Scientist: Which surface of the target does the binder cover? The target is a DUF3888 domain-containing protein from Paenibacillus, and the binder is a nanobody.

Target sequence: MIRKTIAIIFFGLLLLTPTTSAAPSEENEYSEALLTSLNPAIQNALAGYYGKPILYTEPKILMIERLHKGHLSFNVTVQVKTSVGLHNSRFGKETMTIIVTHDSQFVQKFHHEDQK

Starting nanobody: QVQLQESGGGLVQPGGSLRLSCAASGDTSGIVAMGWYRQAPGHQRELVAVKRDGRPPYYTESVKGRFTISRDNARKMVYLQMNSLKPEDTAVYYCNAKKIPPGSSGGDLDFYWGQGTQVTVSS

A model of the two together, with the target as the first chain:
Amino acid sequence: MIRKTIAIIFFGLLLLTPTTSAAPSEENEYSEALLTSLNPAIQNALAGYYGKPILYTEPKILMIERLHKGHLSFNVTVQVKTSVGLHNSRFGKETMTIIVTHDSQFVQKFHHEDQK
Amino acid sequence: QVQLQESGGGLVQPGGSLRLSCAASGDTSGIVAMGWYRQAPGHQRELVAVKRDGRPPYYTESVKGRFTISRDNARKMVYLQMNSLKPEDTAVYYCNAKKIPPGSSGGDLDFYWGQGTQVTVSS
């Protein structure tokens, strides 16, 4: 009555469900493609902050948040490095949030940190 | 928190002039810069001009010498005088304000946007 010897094969099959994620090189390509598409918004944010065109390096996506359930609108947090001033001797780490929709990209928040 | 309302857009012939206005209302303390951006169909929003407190105006290269930004800080207004307009200036023009959020220790800016005003330059 009390002891059951039925093999629990279902448990093993649940552990075999594949974790579907992009290969590392594909995730890098997705991030790089997104960052490339965001270049105008990044440049506009930096120019708006510094009052002139500024070159940046090392763009990174820190976070992507969907703004509204069921909509294709996102808040993308991007971080870049800058060097400015005489002989590019001052370094900055710039974090910005970019609203991304079907046909628009624009910066909502910006944070500057001096480096070194 | 900050509301921006643009006005002054319209249809104009090449070589004509328009003056855009933008009024900021709401919690306008802490605004340190105001400016104008534009977006043409099929293009991304681009900076046109910005005036930061205590700094000379900046203009994107394609509008230098034709456009003039000015601010009335007492009335929380920003203006864009657009002269010698060209068909390539056709776009929706957005007012922008940058504000240091309350309680910020530094380095933070919040960006605020208007709904935009259409400028069309065509013969």

Colleague: It covers a helix, the loop after it and a neighbouring strand. Numbering sequentially along each chain, the binder's framework meets the target around Asn44 and Phe106, CDR2 sits by Tyr49 to Pro53, and CDR3 runs alongside Gln108 to His112, pairing backbone to backbone. All structures and effects here are computed predictions and may not reflect real binding.

Scientist: With the starting design as the reference, take Ser29Phe with Gly107Pro. Ser29 in CDR1 has no steady target contact, while Gly107 in CDR3 makes a backbone hydrogen bond with the target's His112. Gain, loss or no change?

Colleague: A predicted loss. Phe29 makes no steady contact either. Pro107 rests against the target's His111 and His112, but the bond is gone. Proline lacks an amide hydrogen and stiffens the backbone, making it the likelier cause, though the mutations aren't separated.

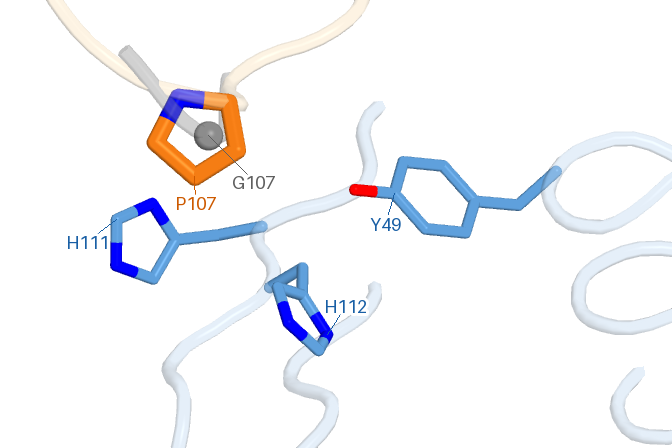
Gly107Pro near the target's Tyr49, His111 and His112, with the old side chain gray, the new one orange and target residues blue. Each close-up shows one of several predicted models, with close polar atoms joined by dashes; a bond that most other predictions lack is treated as absent in the text.

Scientist: Asp108 in CDR3 hydrogen-bonds to the target's His111. Does Asp108Ala reduce affinity?

Colleague: No, predicted affinity increases, and this mutant becomes the reference. Ala108 only grazes the target's Phe110 and His111. The contacts don't explain the gain; perhaps the bond doesn't repay the cost of drawing a carboxylate out of water.

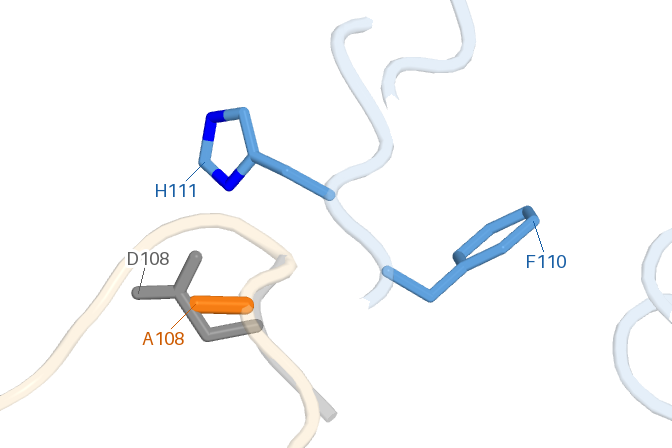
Asp108Ala beside the target's Phe110 and His111.

Scientist: In CDR2, Arg52 hydrogen-bonds to the backbone of the target's Tyr49 and Tyr50, and Tyr58 lies against its Gly51, Lys52 and Pro53. Which way does binding move with Arg52Phe plus Tyr58Gln?

Colleague: Downward, in the prediction. Phe52 just brushes Gly48 and Tyr49, and Gln58 touches only Gly51. A phenyl ring cannot replace arginine's hydrogen bonds, which may matter, but either mutation could contribute.

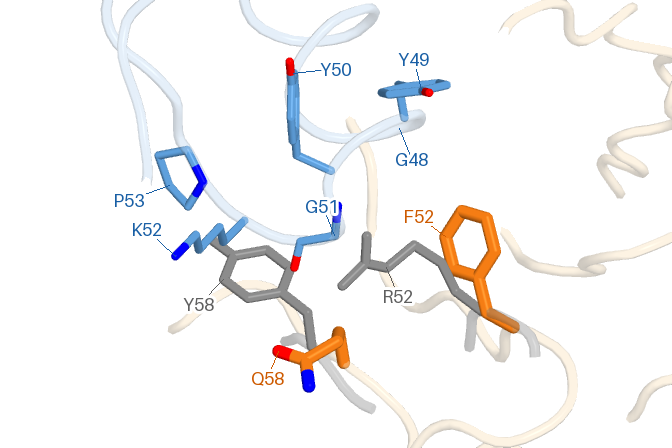
Arg52Phe and Tyr58Gln with the target's Gly48 to Pro53.

Scientist: Arg52 also leans on Tyr50, besides making those bonds. Does binding get worse or better with Arg52Lys alone?

Colleague: Much worse, the model suggests. Lys52 keeps the bond to the target's Tyr49 backbone but loses Tyr50. Positive charge alone seems insufficient: arginine's broad, flat tip probably suits the exposed carbonyls at the helix end better.

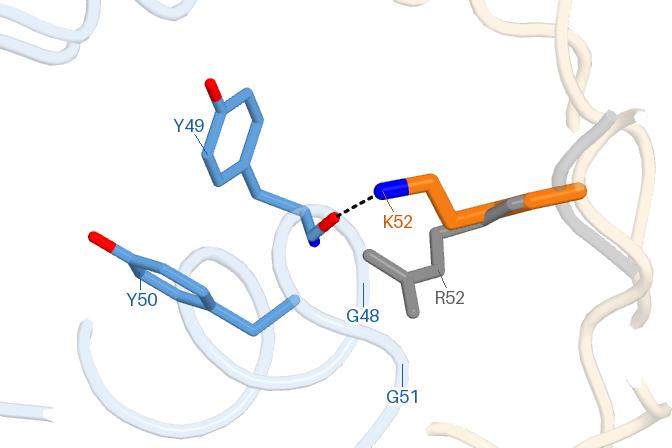
Arg52Lys near the target's Gly48 to Gly51.

Scientist: Tyr58Phe removes the hydroxyl from the ring touching the target's Gly51, Lys52 and Pro53. Might this mutant bind more poorly?

Colleague: No, predicted binding is similar, and the reference stays. Phe58 keeps the same contacts, so the hydroxyl appears to add little.

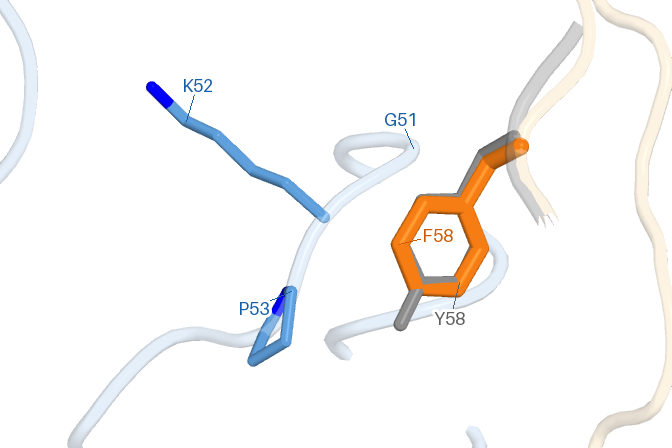
Tyr58Phe against the target's Gly51, Lys52 and Pro53.

Scientist: Val50 in CDR2 lightly touches the target's Ala47 and Gly48. How would binding shift with Val50His?

Colleague: It is expected to weaken. His50 only skims Gly48 and Gly51, and the binder's Arg52 no longer leans on the target's Tyr50. The larger ring may crowd a spot where the helix comes close.

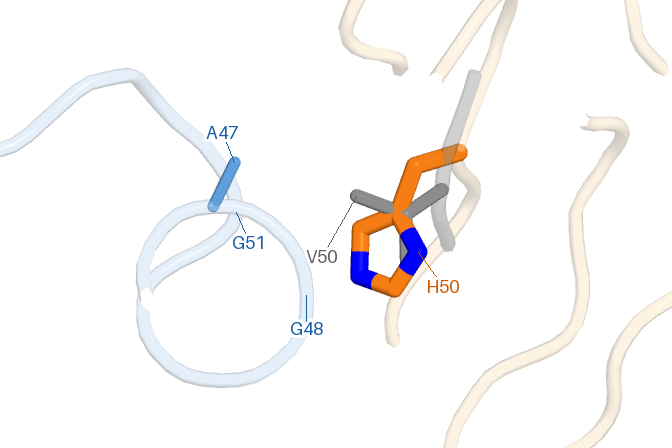
Val50His near the target's Ala47, Gly48 and Gly51.

Scientist: Tyr58Ala removes the whole ring from the target's Gly51, Lys52 and Pro53. Gain, loss or no change?

Colleague: Essentially no predicted change, so the reference stands. Ala58 reaches only Gly51, while the binder's framework Leu47 picks up the target's Gly48. The ring looks dispensable despite its contacts.

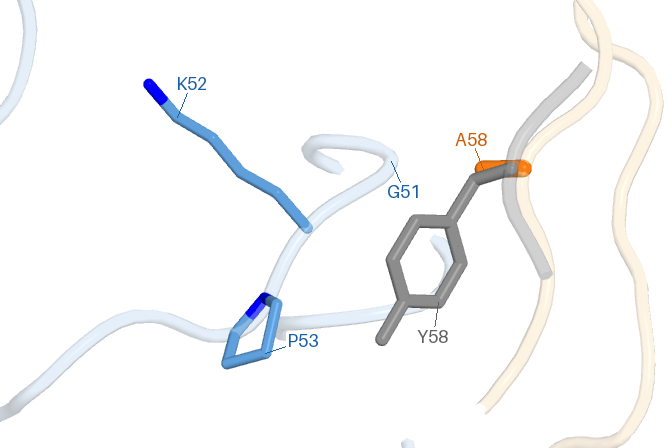
Tyr58Ala beside the target's Gly51, Lys52 and Pro53.

Scientist: Gly107Asn adds a side chain where the binder's backbone bonds to the target's His112. Does it reduce affinity?

Colleague: Yes, modelled affinity decreases. Asn107 keeps the bond and adds contact with His112, so lost contacts aren't the explanation. CDR3 may need a backbone shape that glycine adopts most easily.

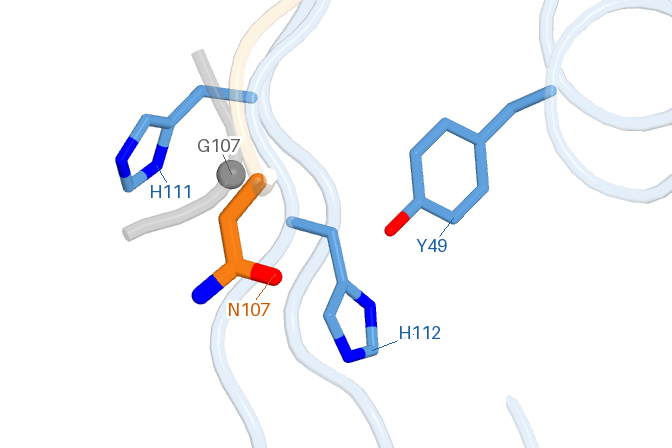
Gly107Asn near the target's Tyr49, His111 and His112.

Scientist: And which way does binding move with Gly107Glu, at that same partner of His112?

Colleague: Sharply downward, by prediction, although the backbone bond survives. Besides giving up glycine's flexibility, the mutation puts a negative charge near the target's Glu113 and Asp114, which may repel it.

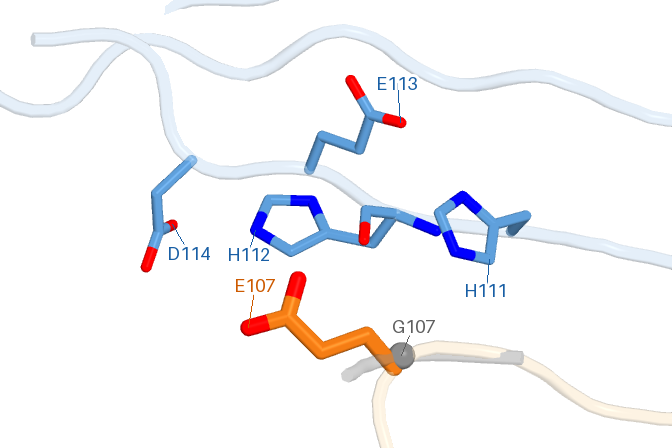
Gly107Glu with the target's His111, His112, Glu113 and Asp114.

Scientist: In CDR3, Gly106 grazes the target's His111. Phe111 sits against its Val107, Gln108 and Phe110, with a backbone bond to Gln108. Is binding worse or better with Gly106Phe plus Phe111Tyr?

Colleague: Most likely neither, and the reference is unchanged. The new Phe106 hardly reaches His112, Tyr111 keeps the old contacts, and the binder's Gln44 loses the target's Pro40. Both mutations seem tolerated, unless their effects cancel.

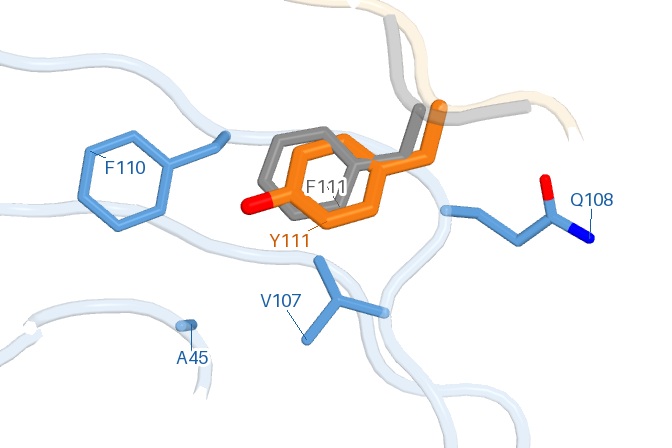
Phe111Tyr among the target's Ala45, Val107, Gln108 and Phe110.

Scientist: Leu109 in CDR3 nestles against the target's Tyr49 and makes a backbone bond with its Phe110. Might Leu109Phe bind more poorly?

Colleague: Yes, far poorer binding is expected. Phe109 keeps both interactions, and the binder's Arg52 and Ala108 even gain contact with Gly51 and His111, respectively. The contacts don't account for it; a rigid ring may fit this space less well than leucine.

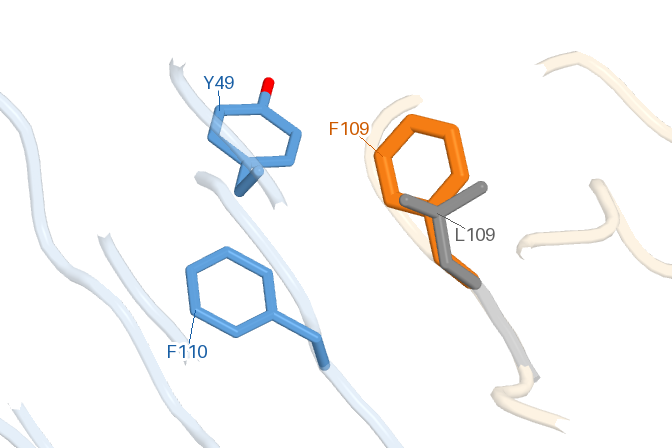
Leu109Phe by the target's Tyr49 and Phe110.

Scientist: How would binding shift if Tyr58Asp put an acid in place of the ring on the target's Gly51, Lys52 and Pro53?

Colleague: It would likely weaken greatly. Asp58 scarcely touches Gly51 and forms no salt bridge with Lys52. Since alanine is tolerated, the likely problem is an unpaired charge beside the loop rather than the missing ring.

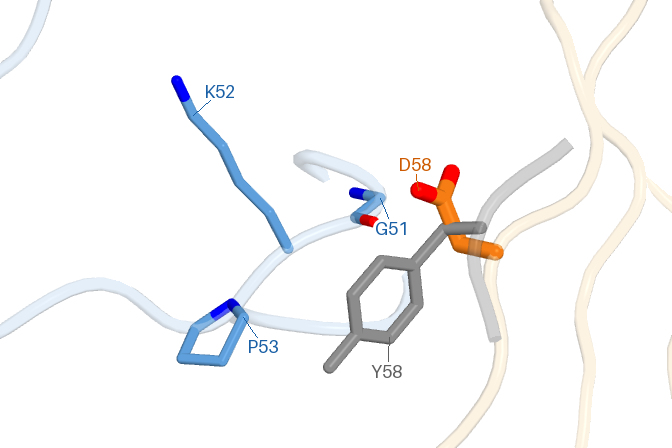
Tyr58Asp near the target's Gly51, Lys52 and Pro53.

Scientist: In CDR3, Lys98 touches the target's Gly48, and Asp110 forms a salt bridge with its Lys109. Gain, loss or no change from Lys98Gln with Asp110Tyr?

Colleague: No real change is predicted, so the reference remains. Gln98 hydrogen-bonds to the Gly48 backbone, and Tyr110 lies against Lys109. The binder's Arg52 lets go of Tyr50 and leans on Tyr49. The salt bridge seems replaceable in this pairing, though gains and losses could be offsetting.

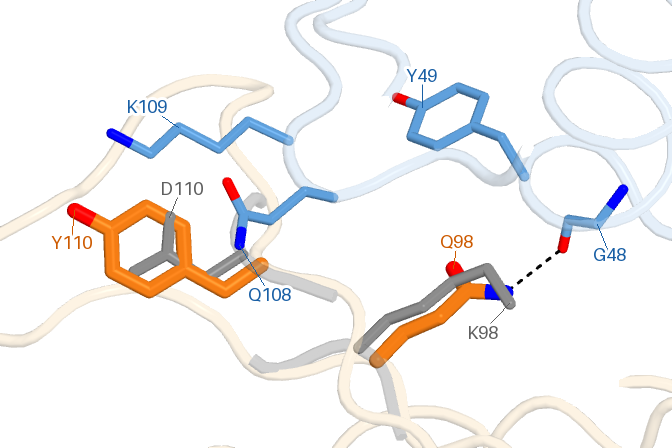
Asp110Tyr and Lys98Gln with the target's Gly48, Tyr49, Gln108 and Lys109.

Scientist: Asp110Gly with Phe111Tyr changes both the partner of the target's Lys109 and the ring against its Val107, Gln108 and Phe110. Does that reduce affinity?

Colleague: Yes, predicted affinity falls steeply. Tyr111 retains the ring's contacts, but Gly110 loses Lys109 and only brushes Gln108. Tyr111 is tolerated in another pairing, so suspicion falls on glycine, which may loosen the paired strand, though it isn't tested alone.

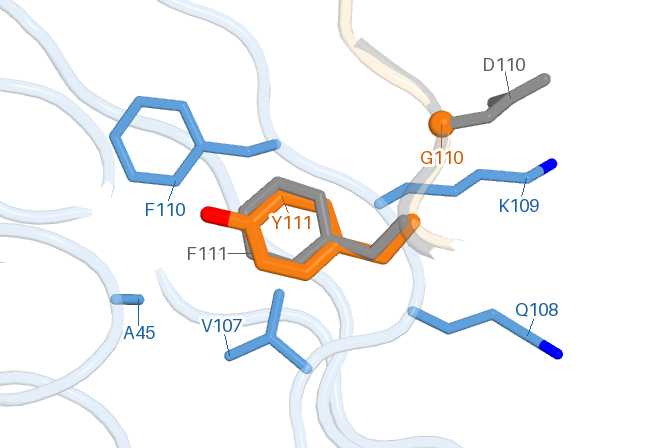
Phe111Tyr and Asp110Gly with the target's Ala45 and Val107 to Phe110.

Scientist: Back to Leu109, with its Tyr49 contact and backbone bond to the target's Phe110. Which way does binding move with Leu109Lys?

Colleague: Far downward, in the model. Lys109 still touches Tyr49, and the binder's Ala108 gains contact with His111, but the backbone bond is lost. A charged tip probably sits badly in these aromatic surroundings.

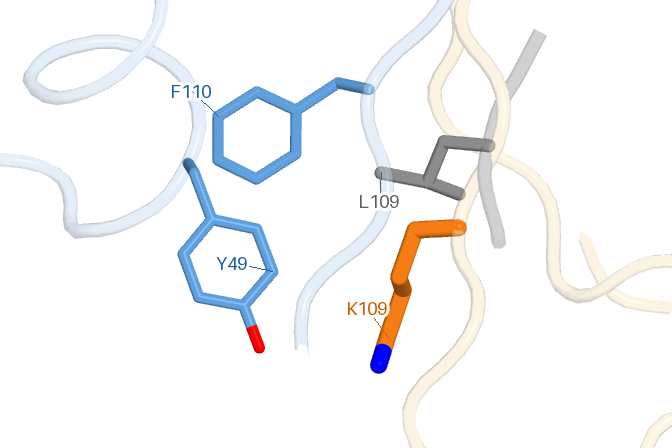
Leu109Lys beside the target's Tyr49 and Phe110.

Scientist: Is binding worse or better with the opposite charge, Leu109Asp, at that same spot by Tyr49 and Phe110?

Colleague: Much worse, most likely. The model cannot place this mutant on the target with confidence, so its contacts can't be described. Together, the mutants here suggest a need for both leucine's nonpolar character and its shape.

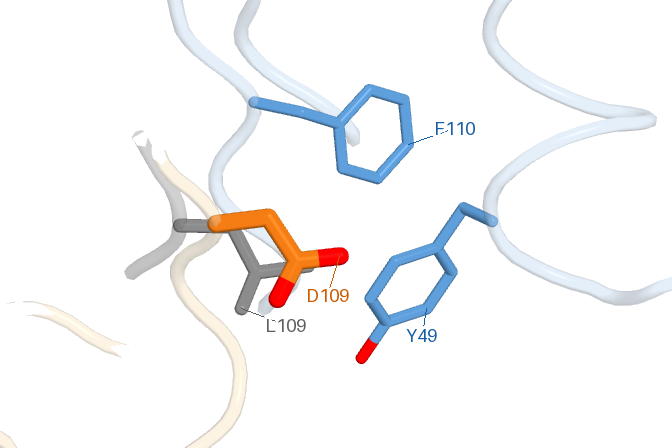
Leu109Asp with the target's Tyr49 and Phe110.

Scientist: Lys98Asn shortens and neutralizes the side chain touching the target's Gly48. Might it bind more poorly?

Colleague: No, it is predicted to bind better and becomes the reference, with Ala108 retained. Asn98 hydrogen-bonds to the Gly48 backbone. The binder's Tyr37, Val50 and Phe111 gain contact with Asn44, Gly51 and Ala45, respectively, while its Leu47 loses Ala47 and its Arg52 loses Tyr50. A compact amide may satisfy the helix backbone without burying a charge.

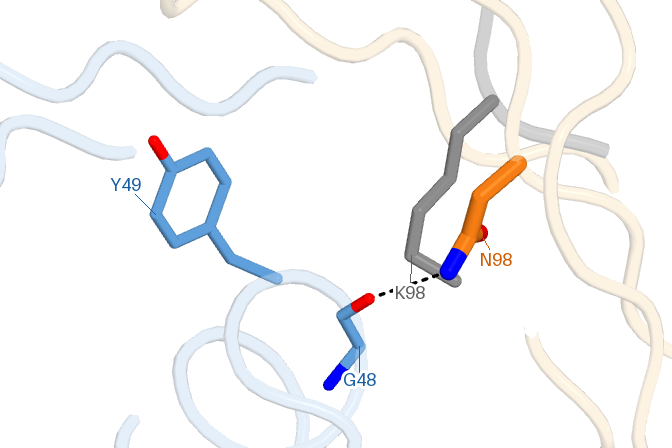
Lys98Asn by the target's Gly48 and Tyr49.

Scientist: Val50 now touches the target's Gly51, and Ala108 grazes its Phe110 and His111. How would binding shift with Val50Thr plus Ala108Asp?

Colleague: It would probably strengthen, making this mutant the reference. Thr50 keeps the Gly51 contact, with valine's shape but more polarity, and Asp108 restores the hydrogen bond to His111. Neither can take sole credit. Since removing Asp108 is favored earlier, either threonine outweighs its cost or its value depends on the other mutations.

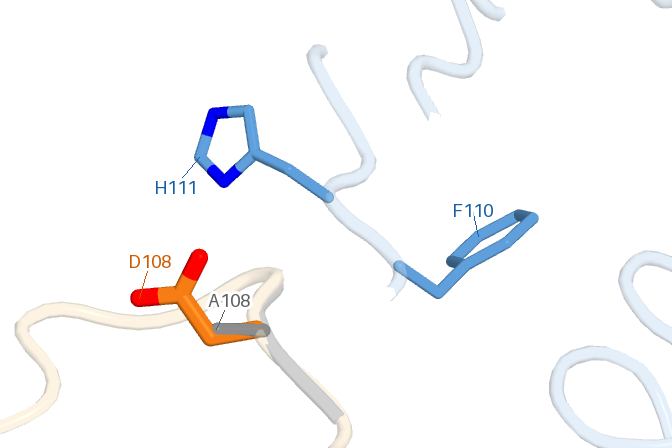
Ala108Asp beside the target's Phe110 and His111.

Scientist: Which design is best overall?

Colleague: That last one. It differs from the start only by Val50Thr and Lys98Asn, yet is predicted to bind far better, with a confidently modelled interface in which Arg52 again bonds to both Tyr49 and Tyr50.

Final nanobody: QVQLQESGGGLVQPGGSLRLSCAASGDTSGIVAMGWYRQAPGHQRELVATKRDGRPPYYTESVKGRFTISRDNARKMVYLQMNSLKPEDTAVYYCNANKIPPGSSGGDLDFYWGQGTQVTVSS

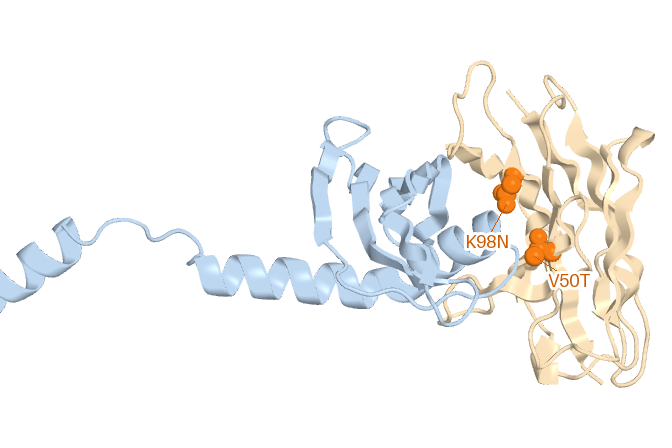
The final complex, with the target pale blue, the binder pale orange and side chains that differ from the start as orange spheres.

Scientist: So what does this target want from a binder?

Colleague: The predictions favor a CDR3 that pairs with the target's strand, using flexible Gly107 opposite His112, nonpolar Leu109 against Tyr49, and an aromatic ring at binder position 111. At the target's helix end, they favor hydrogen bond donors to the backbone, Arg52 and Asn98, with a compact residue such as threonine at binder position 50. The framework's Tyr37, Gln39, Gln44, Arg45 and Trp113 also meet the target, but are never varied.

There is more latitude at binder position 58, which accepts tyrosine, phenylalanine or alanine, and at 108, where the choice between alanine and aspartate may depend on context. The predictions argue against replacing Arg52, Gly107 or Leu109, especially with the charged residues tried, and against histidine at 50, aspartate at 58 and probably glycine at 110.